Side-chain changes in a minibinder against a kappa-fimbriae regulatory protein

The target was the kappa-fimbriae regulatory protein from Edwardsiella.

Target sequence: MDKRIPLRSGISHFTAATRKKGRLCSGDLSENQFWLLVEISPISSEKIIDAMWEYLILGHTRKEICERIGVSNGYLSTSLGRLSYIHHIVSCLAGYYKT

Starting binder sequence: MSKEEKKLLKRYKKLHKRFKRAAESDMELVEKLADELDEYEEAFKGMVAIKILIAGNFIEARESNDPKKIKELFDEAEKLLEELEERIKEVA

Structure prediction before any mutation:
């Protein structure tokens, strides 16, 4: 196949990953994927990591998590957005290593 | 824990903290340039690739019992971290 793949279909995957519509939800990640994504992220606060685990792995609501753990909804939302961005880029890069 | 193992653990903690600071700076650039990400897409992809390699070295070091191998992995991670920091400055 000597045809070049055309430029993206007019949708920026960076923009999609950082917007609320493209964010990770419960069921999207395995436990191992979660920890690996956290490892390469700037996120290091144990409190916010626990909150993201409860949301993405355990399926608890943001309201339950914020009330119980004491993180703000804004901080949780920003952190989930950062993890979603990294997940999206890793997914794009994964195609380069599947031969 | 031996004296050598304690030195390596201290080195890891310093490198890991430096890595997290670089990852924060990288992410802040992504957030600042969100409306222009198409122009910087290749630069940011490269930064994520470097972070994957650094994290891989840390994971391999945690699984190793050989202090010589661990030192080599930290040396390599530190060089990759310097490259990441340089790329962040180039975009900033």
């Amino acid at each position: 196949m000597d045809k070049r793949i055309p430029l993206r279909s007019g949708i920026s995957h960076f923009t999609a990953a950082t917007r609320k519509k493209g964010r990770l939800c419960s069921g999207d990640l395995s436990e191992n994927q979660f920890w690996l994504l956290v490892e390469i992220s700037p996120i290091s606060s144990e409190k916010i990591i626990d909150a993201m685990w409860e949301y993405l792995i355990l399926g608890h609501t943001r309201k339950e998590i914020c009330e119980r753990i004491g993180v703000s909804n804004g901080y949780l939302s920003t952190s989930l957005g950062r993890l979603s961005y990294i997940h999206h880029i890793v997914s794009c890069l994964a195609g380069y290593y599947k031969t | 824990m031996s004296k050598e193992e304690k030195k390596l653990l201290k080195r890891y903690k310093k490198l890991h903290k430096r890595f997290k600071r670089a990852a924060e700076s990288d992410m802040e650039l992504v957030e600042k340039l969100a409306d222009e990400l198409d122009e910087y897409e290749e630069a940011f992809k490269g930064m994520v690739a470097i972070k994957i390699l650094i994290a891989g070295n840390f994971i391999e070091a945690r699984e190793s019992n050989d202090p010589k191998k661990i030192k080599e992995l930290f040396d390599e991670a530190e060089k990759l971290l310097e490259e990441l920091e340089e790329r962040i400055k180039e975009v900033a």

All structures and effects on binding described here were computed, and none was measured in an experiment.

1. The binder bearing Ala34Gln was predicted to stick to the target far worse than the starting design, which remained the running best. Binder Ala34 sat in a loop with no steady target contact, and with glutamine there the binder could not be placed reliably. No lost contact explained this, although the loop may have needed a small residue.

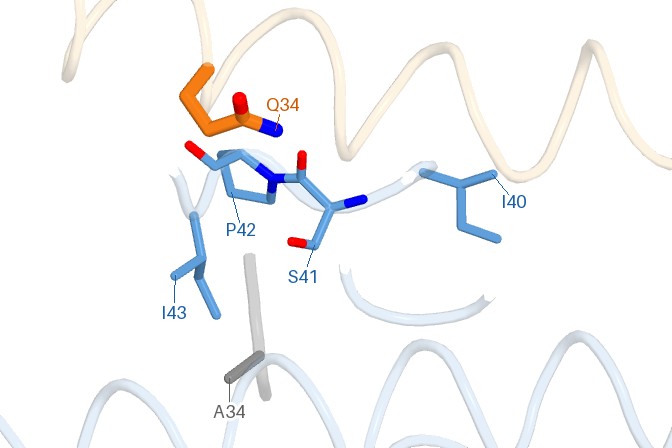
Ala34Gln overlaid on the earlier pose, with the old side chain gray, the new one orange and target Ile40, Ser41, Pro42 and Ile43 blue. Only one of the repeated predictions is pictured each time, with dashes for its possible hydrogen bonds; the text counts only contacts that most of the models share.

2. In the Glu41Phe variant, the binder's predicted hold on the target was much weaker. Glu41, on binder helix 2, had hydrogen-bonded to target His13 and rested against target Phe14. A phenyl ring cannot make that hydrogen bond and needs more room, and no convincing complex emerged.

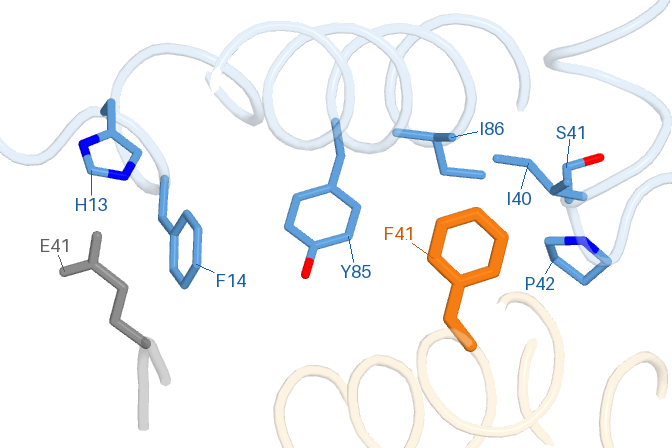
Glu41Phe overlaid on the earlier pose, with target His13, Phe14, Tyr85 and Ile86.

3. For Lys20Arg, computed binding was sharply down. Lys20, on binder helix 1, had donated hydrogen bonds to the backbone of target Val38, Glu39, Ser41 and Ile43 while lying against Pro42 and Ser44. Arginine kept the charge but gave no dependable binding mode. Its broad, flat guanidinium group probably could not replace a compact ammonium group among these backbone carbonyls.

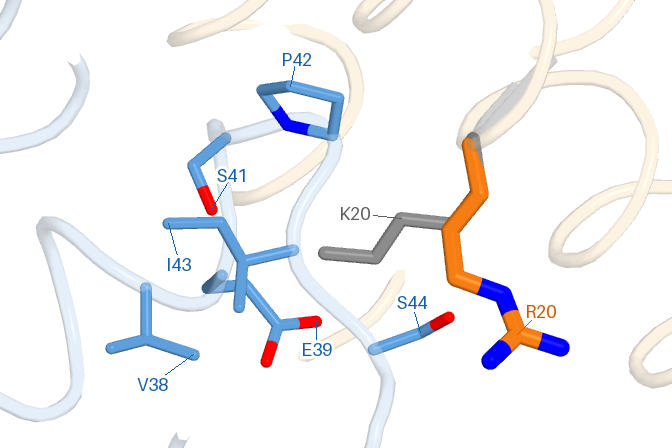
Lys20Arg superimposed on the earlier pose, with target Val38, Glu39, Ser41 and Ile43.

4. The Ala23Val variant was expected to bind the target far worse. Ala23, on binder helix 1, had pressed its methyl group against target Pro42, whereas valine left the binder's placement uncertain. The fit may have been too close for a branched side chain, and valine also favors a helix less than alanine does.

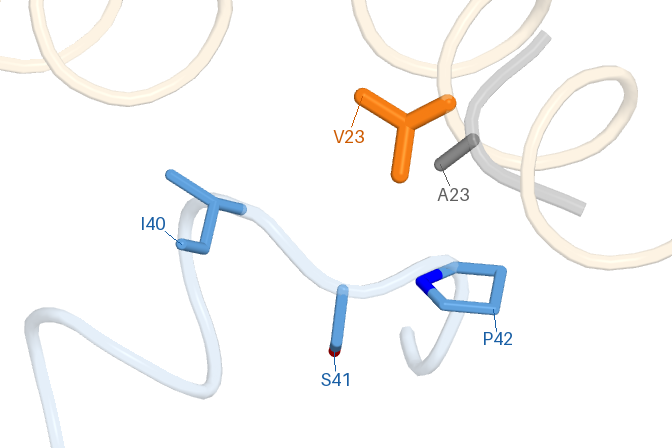
Ala23Val with target Ile40, Ser41 and Pro42.

5. The Met27Glu variant showed much poorer predicted binding. From binder helix 1, Met27 had nestled among target Pro42, Arg82, Tyr85 and Ile86. Glutamate yielded no credible complex, which suggested that burying a charge in this largely nonpolar patch cost more than the nearby arginine could repay.

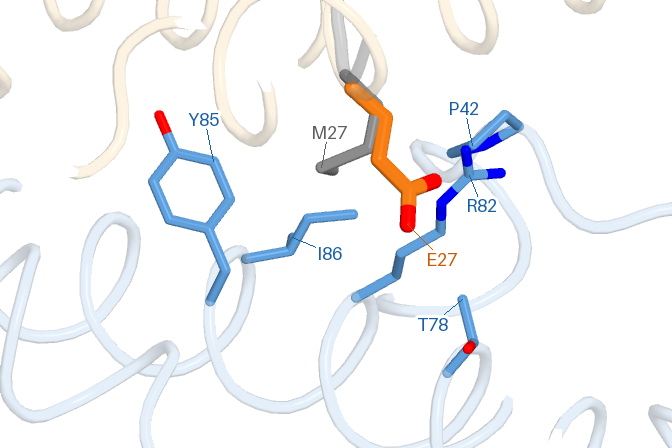
Met27Glu overlaid on the earlier pose, with target Pro42, Arg82, Tyr85 and Ile86.

6. Relative to the running best, Lys20Gly was predicted to bind far worse. Glycine removed the binder side chain that had reached the target backbone around Pro42, and no clear binding mode remained. Taken with the arginine result, this pointed to a need for lysine's particular shape as well as its charge.

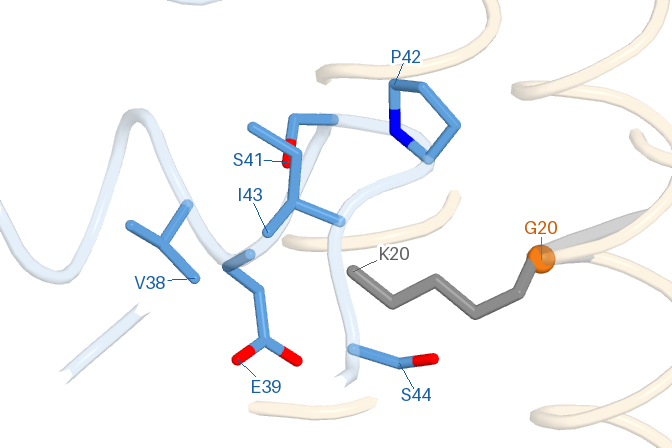
Lys20Gly superimposed on the earlier pose, with target Val38, Glu39, Ser41, Pro42 and Ile43.

7. The binder bearing Phe44Glu was predicted to stick about as well as the running best. Phe44, on binder helix 2, had leaned on target Phe14, whereas the glutamate lay against target Tyr85 in a shifted pose. Binder His16 gained a hydrogen bond to target Glu39, and binder Lys51 and Ile52 met target Ile40. In exchange, binder Leu37 left target Phe14, binder Asp38 lost its hydrogen bond to target Ser12, and binder Arg62 lost its salt bridge to target Glu39. Gains and losses apparently cancelled, and the change was not kept.

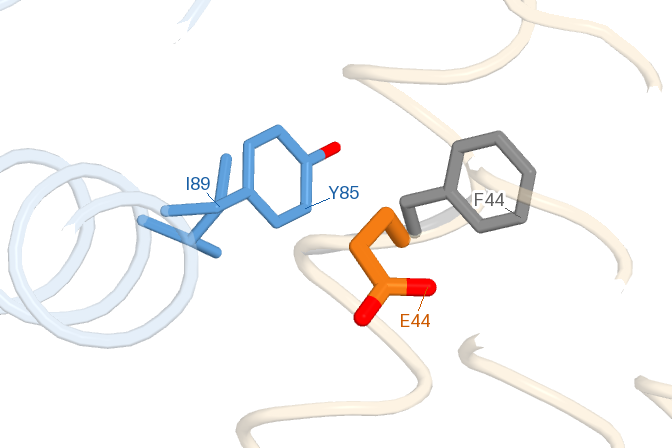
Phe44Glu with target Tyr85 and Ile89, the old binder overlaid on the new pose.

8. In the Glu31Tyr variant, the binder's modeled hold was much weaker. Glu31, on binder helix 1, had formed a salt bridge with target Arg82. With neutral, bulky tyrosine the binder found no well-defined position, plausibly because that charge pairing had helped to orient it.

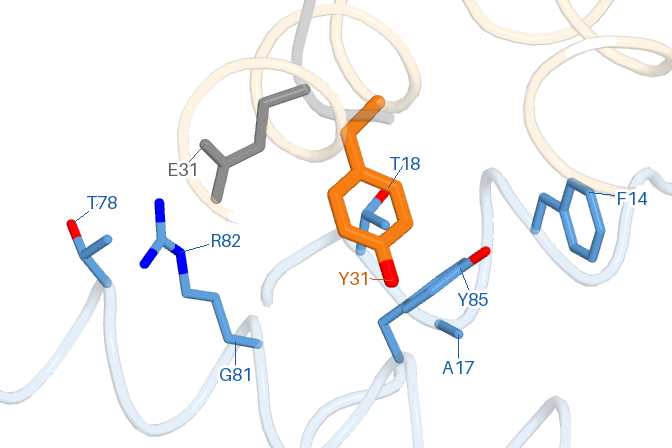
Glu31Tyr overlaid on the earlier pose, with target Phe14, Arg82 and Tyr85.

9. For Val48Ala, computed binding was up, and this variant became the running best. Position 48, on binder helix 2, touched target Ile89 both before and after. The pose shifted, however, and binder Lys45 gained packing against target Leu93 and a hydrogen bond to target Tyr96. The smaller side chain may have let helix 2 settle more favorably against the target helix.

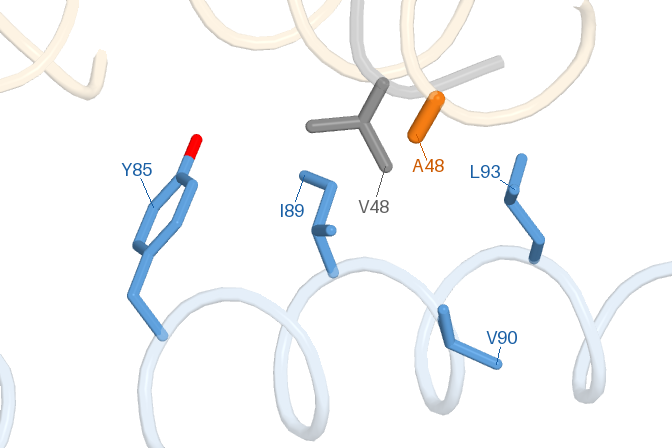
Val48Ala with target Tyr85, Ile89, Val90 and Leu93.

10. Ala34Gln, now added to the binder carrying Val48Ala, was expected to make binding far worse. The binder's loop alanine only grazed target Gly10, and glutamine again prevented a reliable placement. So slight a contact explained little, and limited room or a disturbed loop remained possible causes.

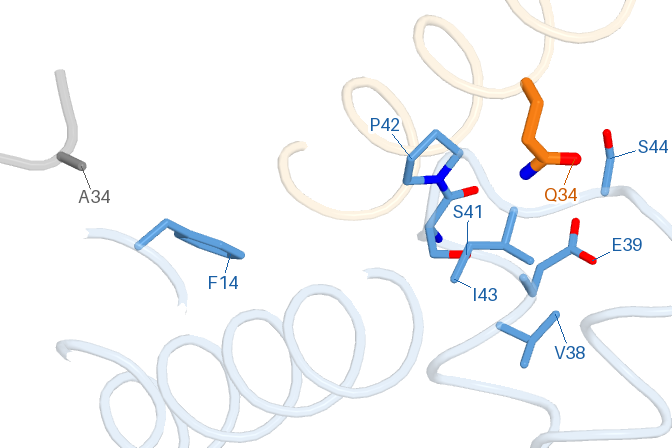
Ala34Gln superimposed on the earlier pose, with target Phe14, Glu39, Ser41 and Pro42.

11. The Glu41Phe variant of the running best showed much poorer predicted binding. This time binder Glu41 had no steady target contact to lose, yet phenylalanine still gave no convincing complex. Loss of the hydrogen bond to target His13 therefore could not explain both results. The ring's bulk or the missing negative charge was a likelier common cause.

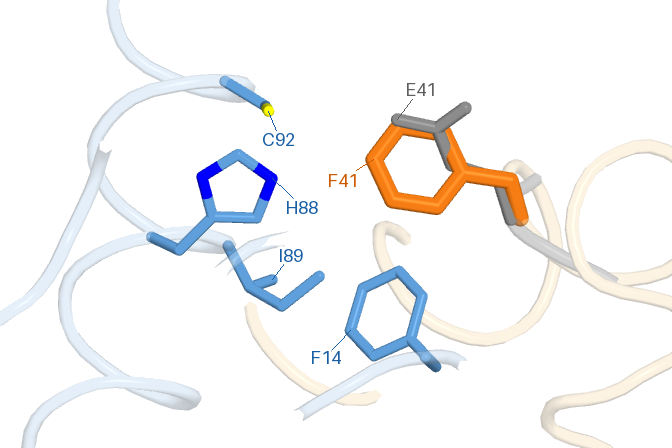
Glu41Phe with target Phe14, His88, Ile89 and Cys92.

12. Relative to the running best, Lys45Tyr was predicted to bind far worse. Lys45, on binder helix 2, had stretched along target Ile89 and Leu93 and hydrogen-bonded to Tyr96. Tyrosine can also pack and form hydrogen bonds, but it left the binding mode unresolved. Its rigid ring perhaps could not follow the path of the flexible lysine chain.

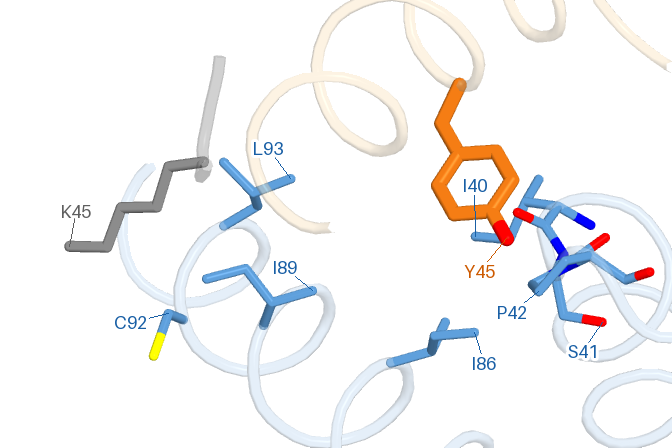
Lys45Tyr overlaid on the earlier pose, with target Ile86, Ile89, Cys92 and Leu93.

13. The binder bearing Ala49Lys was predicted to stick better than the running best, and the change was carried forward with Val48Ala. Ala49, on binder helix 2, had only brushed target Leu93, and the longer lysine lightly touched both Leu93 and Tyr97 of the target. These marginal contacts did not clearly account for the gain.

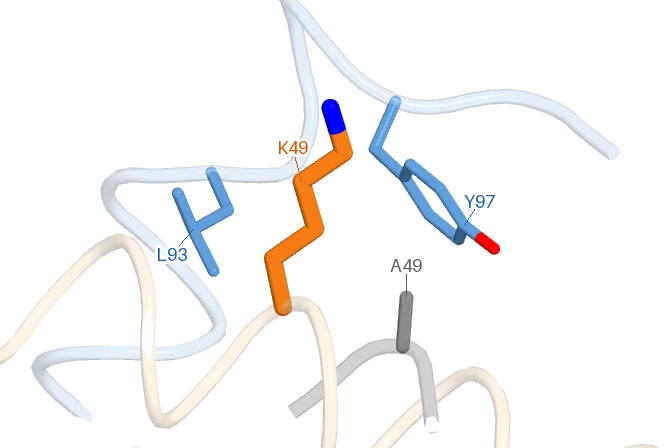
Ala49Lys with target Leu93 and Tyr97.

14. In the Phe19Asn variant, the binder's computed hold was much weaker. Phe19, on binder helix 1, had covered target Ile40. Small, polar asparagine offers little surface to an aliphatic partner, and the absence of a trustworthy complex suggested that the ring's hydrophobic packing mattered.

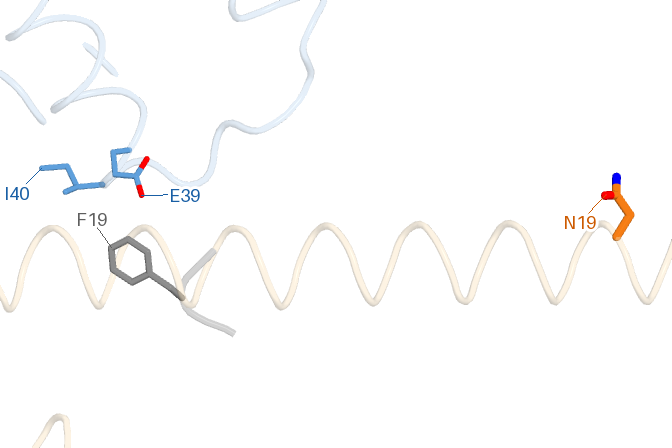
Phe19Asn superimposed on the earlier pose, with target Glu39 and Ile40.

15. For Leu37Asn, predicted binding was essentially flat, and the change was not kept. Leu37, on binder helix 2, only skimmed target Phe14 in the running best. Asparagine made similarly faint contact with target Ile11 and Ser12, while binder Ala34 came to rest on target Thr15. The polar replacement was probably tolerated because the leucine had been so loosely engaged.

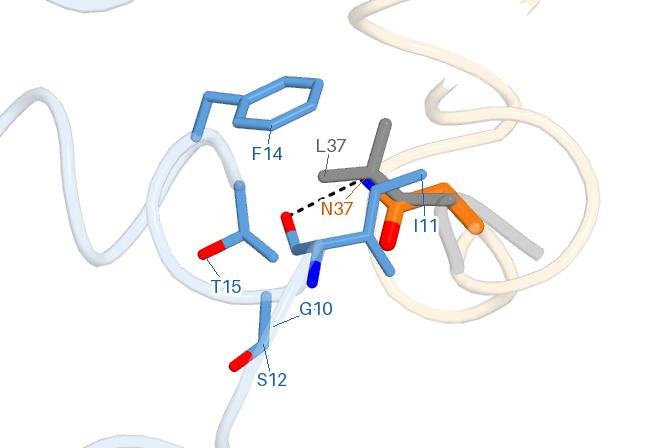
Leu37Asn with target Ile11, Ser12, Phe14 and Thr15.

16. The Lys45Leu variant was expected to bind the target better, and it became the running best. By this stage binder Lys45 lay against target Ile89, Cys92 and Leu93 without its earlier hydrogen bond. Leucine kept the contacts with Ile89 and Leu93, the pose shifted, and binder Glu41 gained packing against target Phe14. Leucine probably suited this nonpolar patch because it supplied aliphatic surface without lysine's charge or tyrosine's rigid bulk.

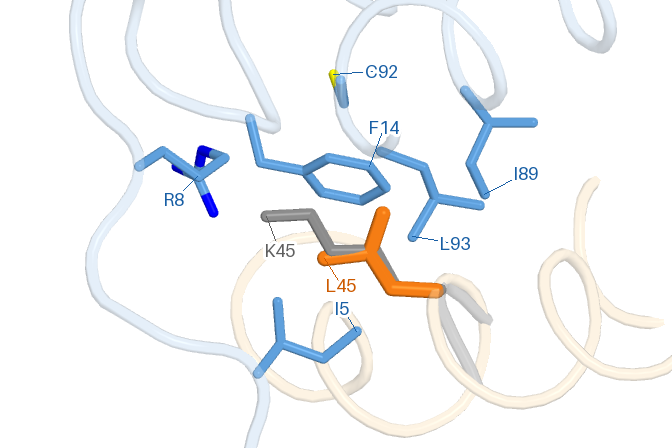
Lys45Leu with target Phe14, Ile89, Cys92 and Leu93, the old binder overlaid on the new pose.

The best design overall combined Lys45Leu, Val48Ala and Ala49Lys. It was predicted to bind far better than the starting design, and its interface was modeled with confidence.

Final binder sequence: MSKEEKKLLKRYKKLHKRFKRAAESDMELVEKLADELDEYEEAFLGMAKIKILIAGNFIEARESNDPKKIKELFDEAEKLLEELEERIKEVA

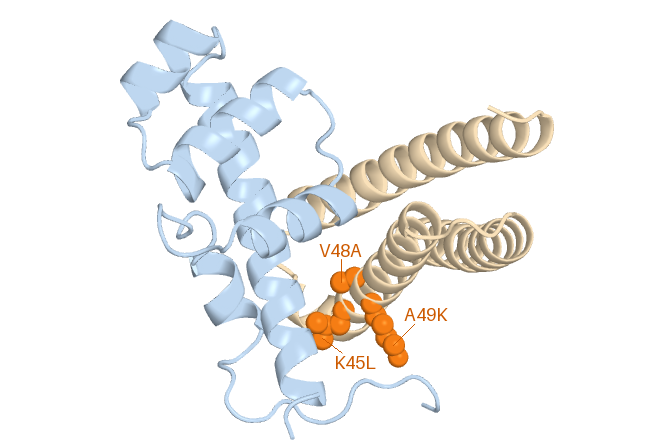
The whole final complex, with the target pale blue, the binder pale orange and the Lys45Leu, Val48Ala and Ala49Lys side chains as orange spheres.

The predictions favored preserving the face of binder helix 1 that met the target around Pro42. This meant lysine at position 20 to bond with the target backbone, phenylalanine at 19 against target Ile40, and a small alanine at 23 against target Pro42. Nonpolar methionine at 27 fitted among target Pro42, Arg82, Tyr85 and Ile86, and glutamate at 31 paired with target Arg82. Salt bridges from binder Glu24 to target Arg82 and from binder Arg62 to target Glu39 also appeared in the final model, as did hydrogen bonding from binder Asp38 to target Thr15, but those positions were never varied.

On binder helix 2, where all the gains arose, the predictions favored leucine at 45 and alanine at 48 against the target's Ile89 and Leu93 patch, with lysine at 49 on its edge. They also favored glutamate over phenylalanine at 41, where the final design made a salt bridge to target Arg8. Binder positions 37 and 44 each tolerated the polar replacement tried. The binder changes to avoid were aromatic rings at 31, 41 and 45, larger side chains at 23 and 34, polar ones at 19 and 27, and replacement of Lys20, even by arginine.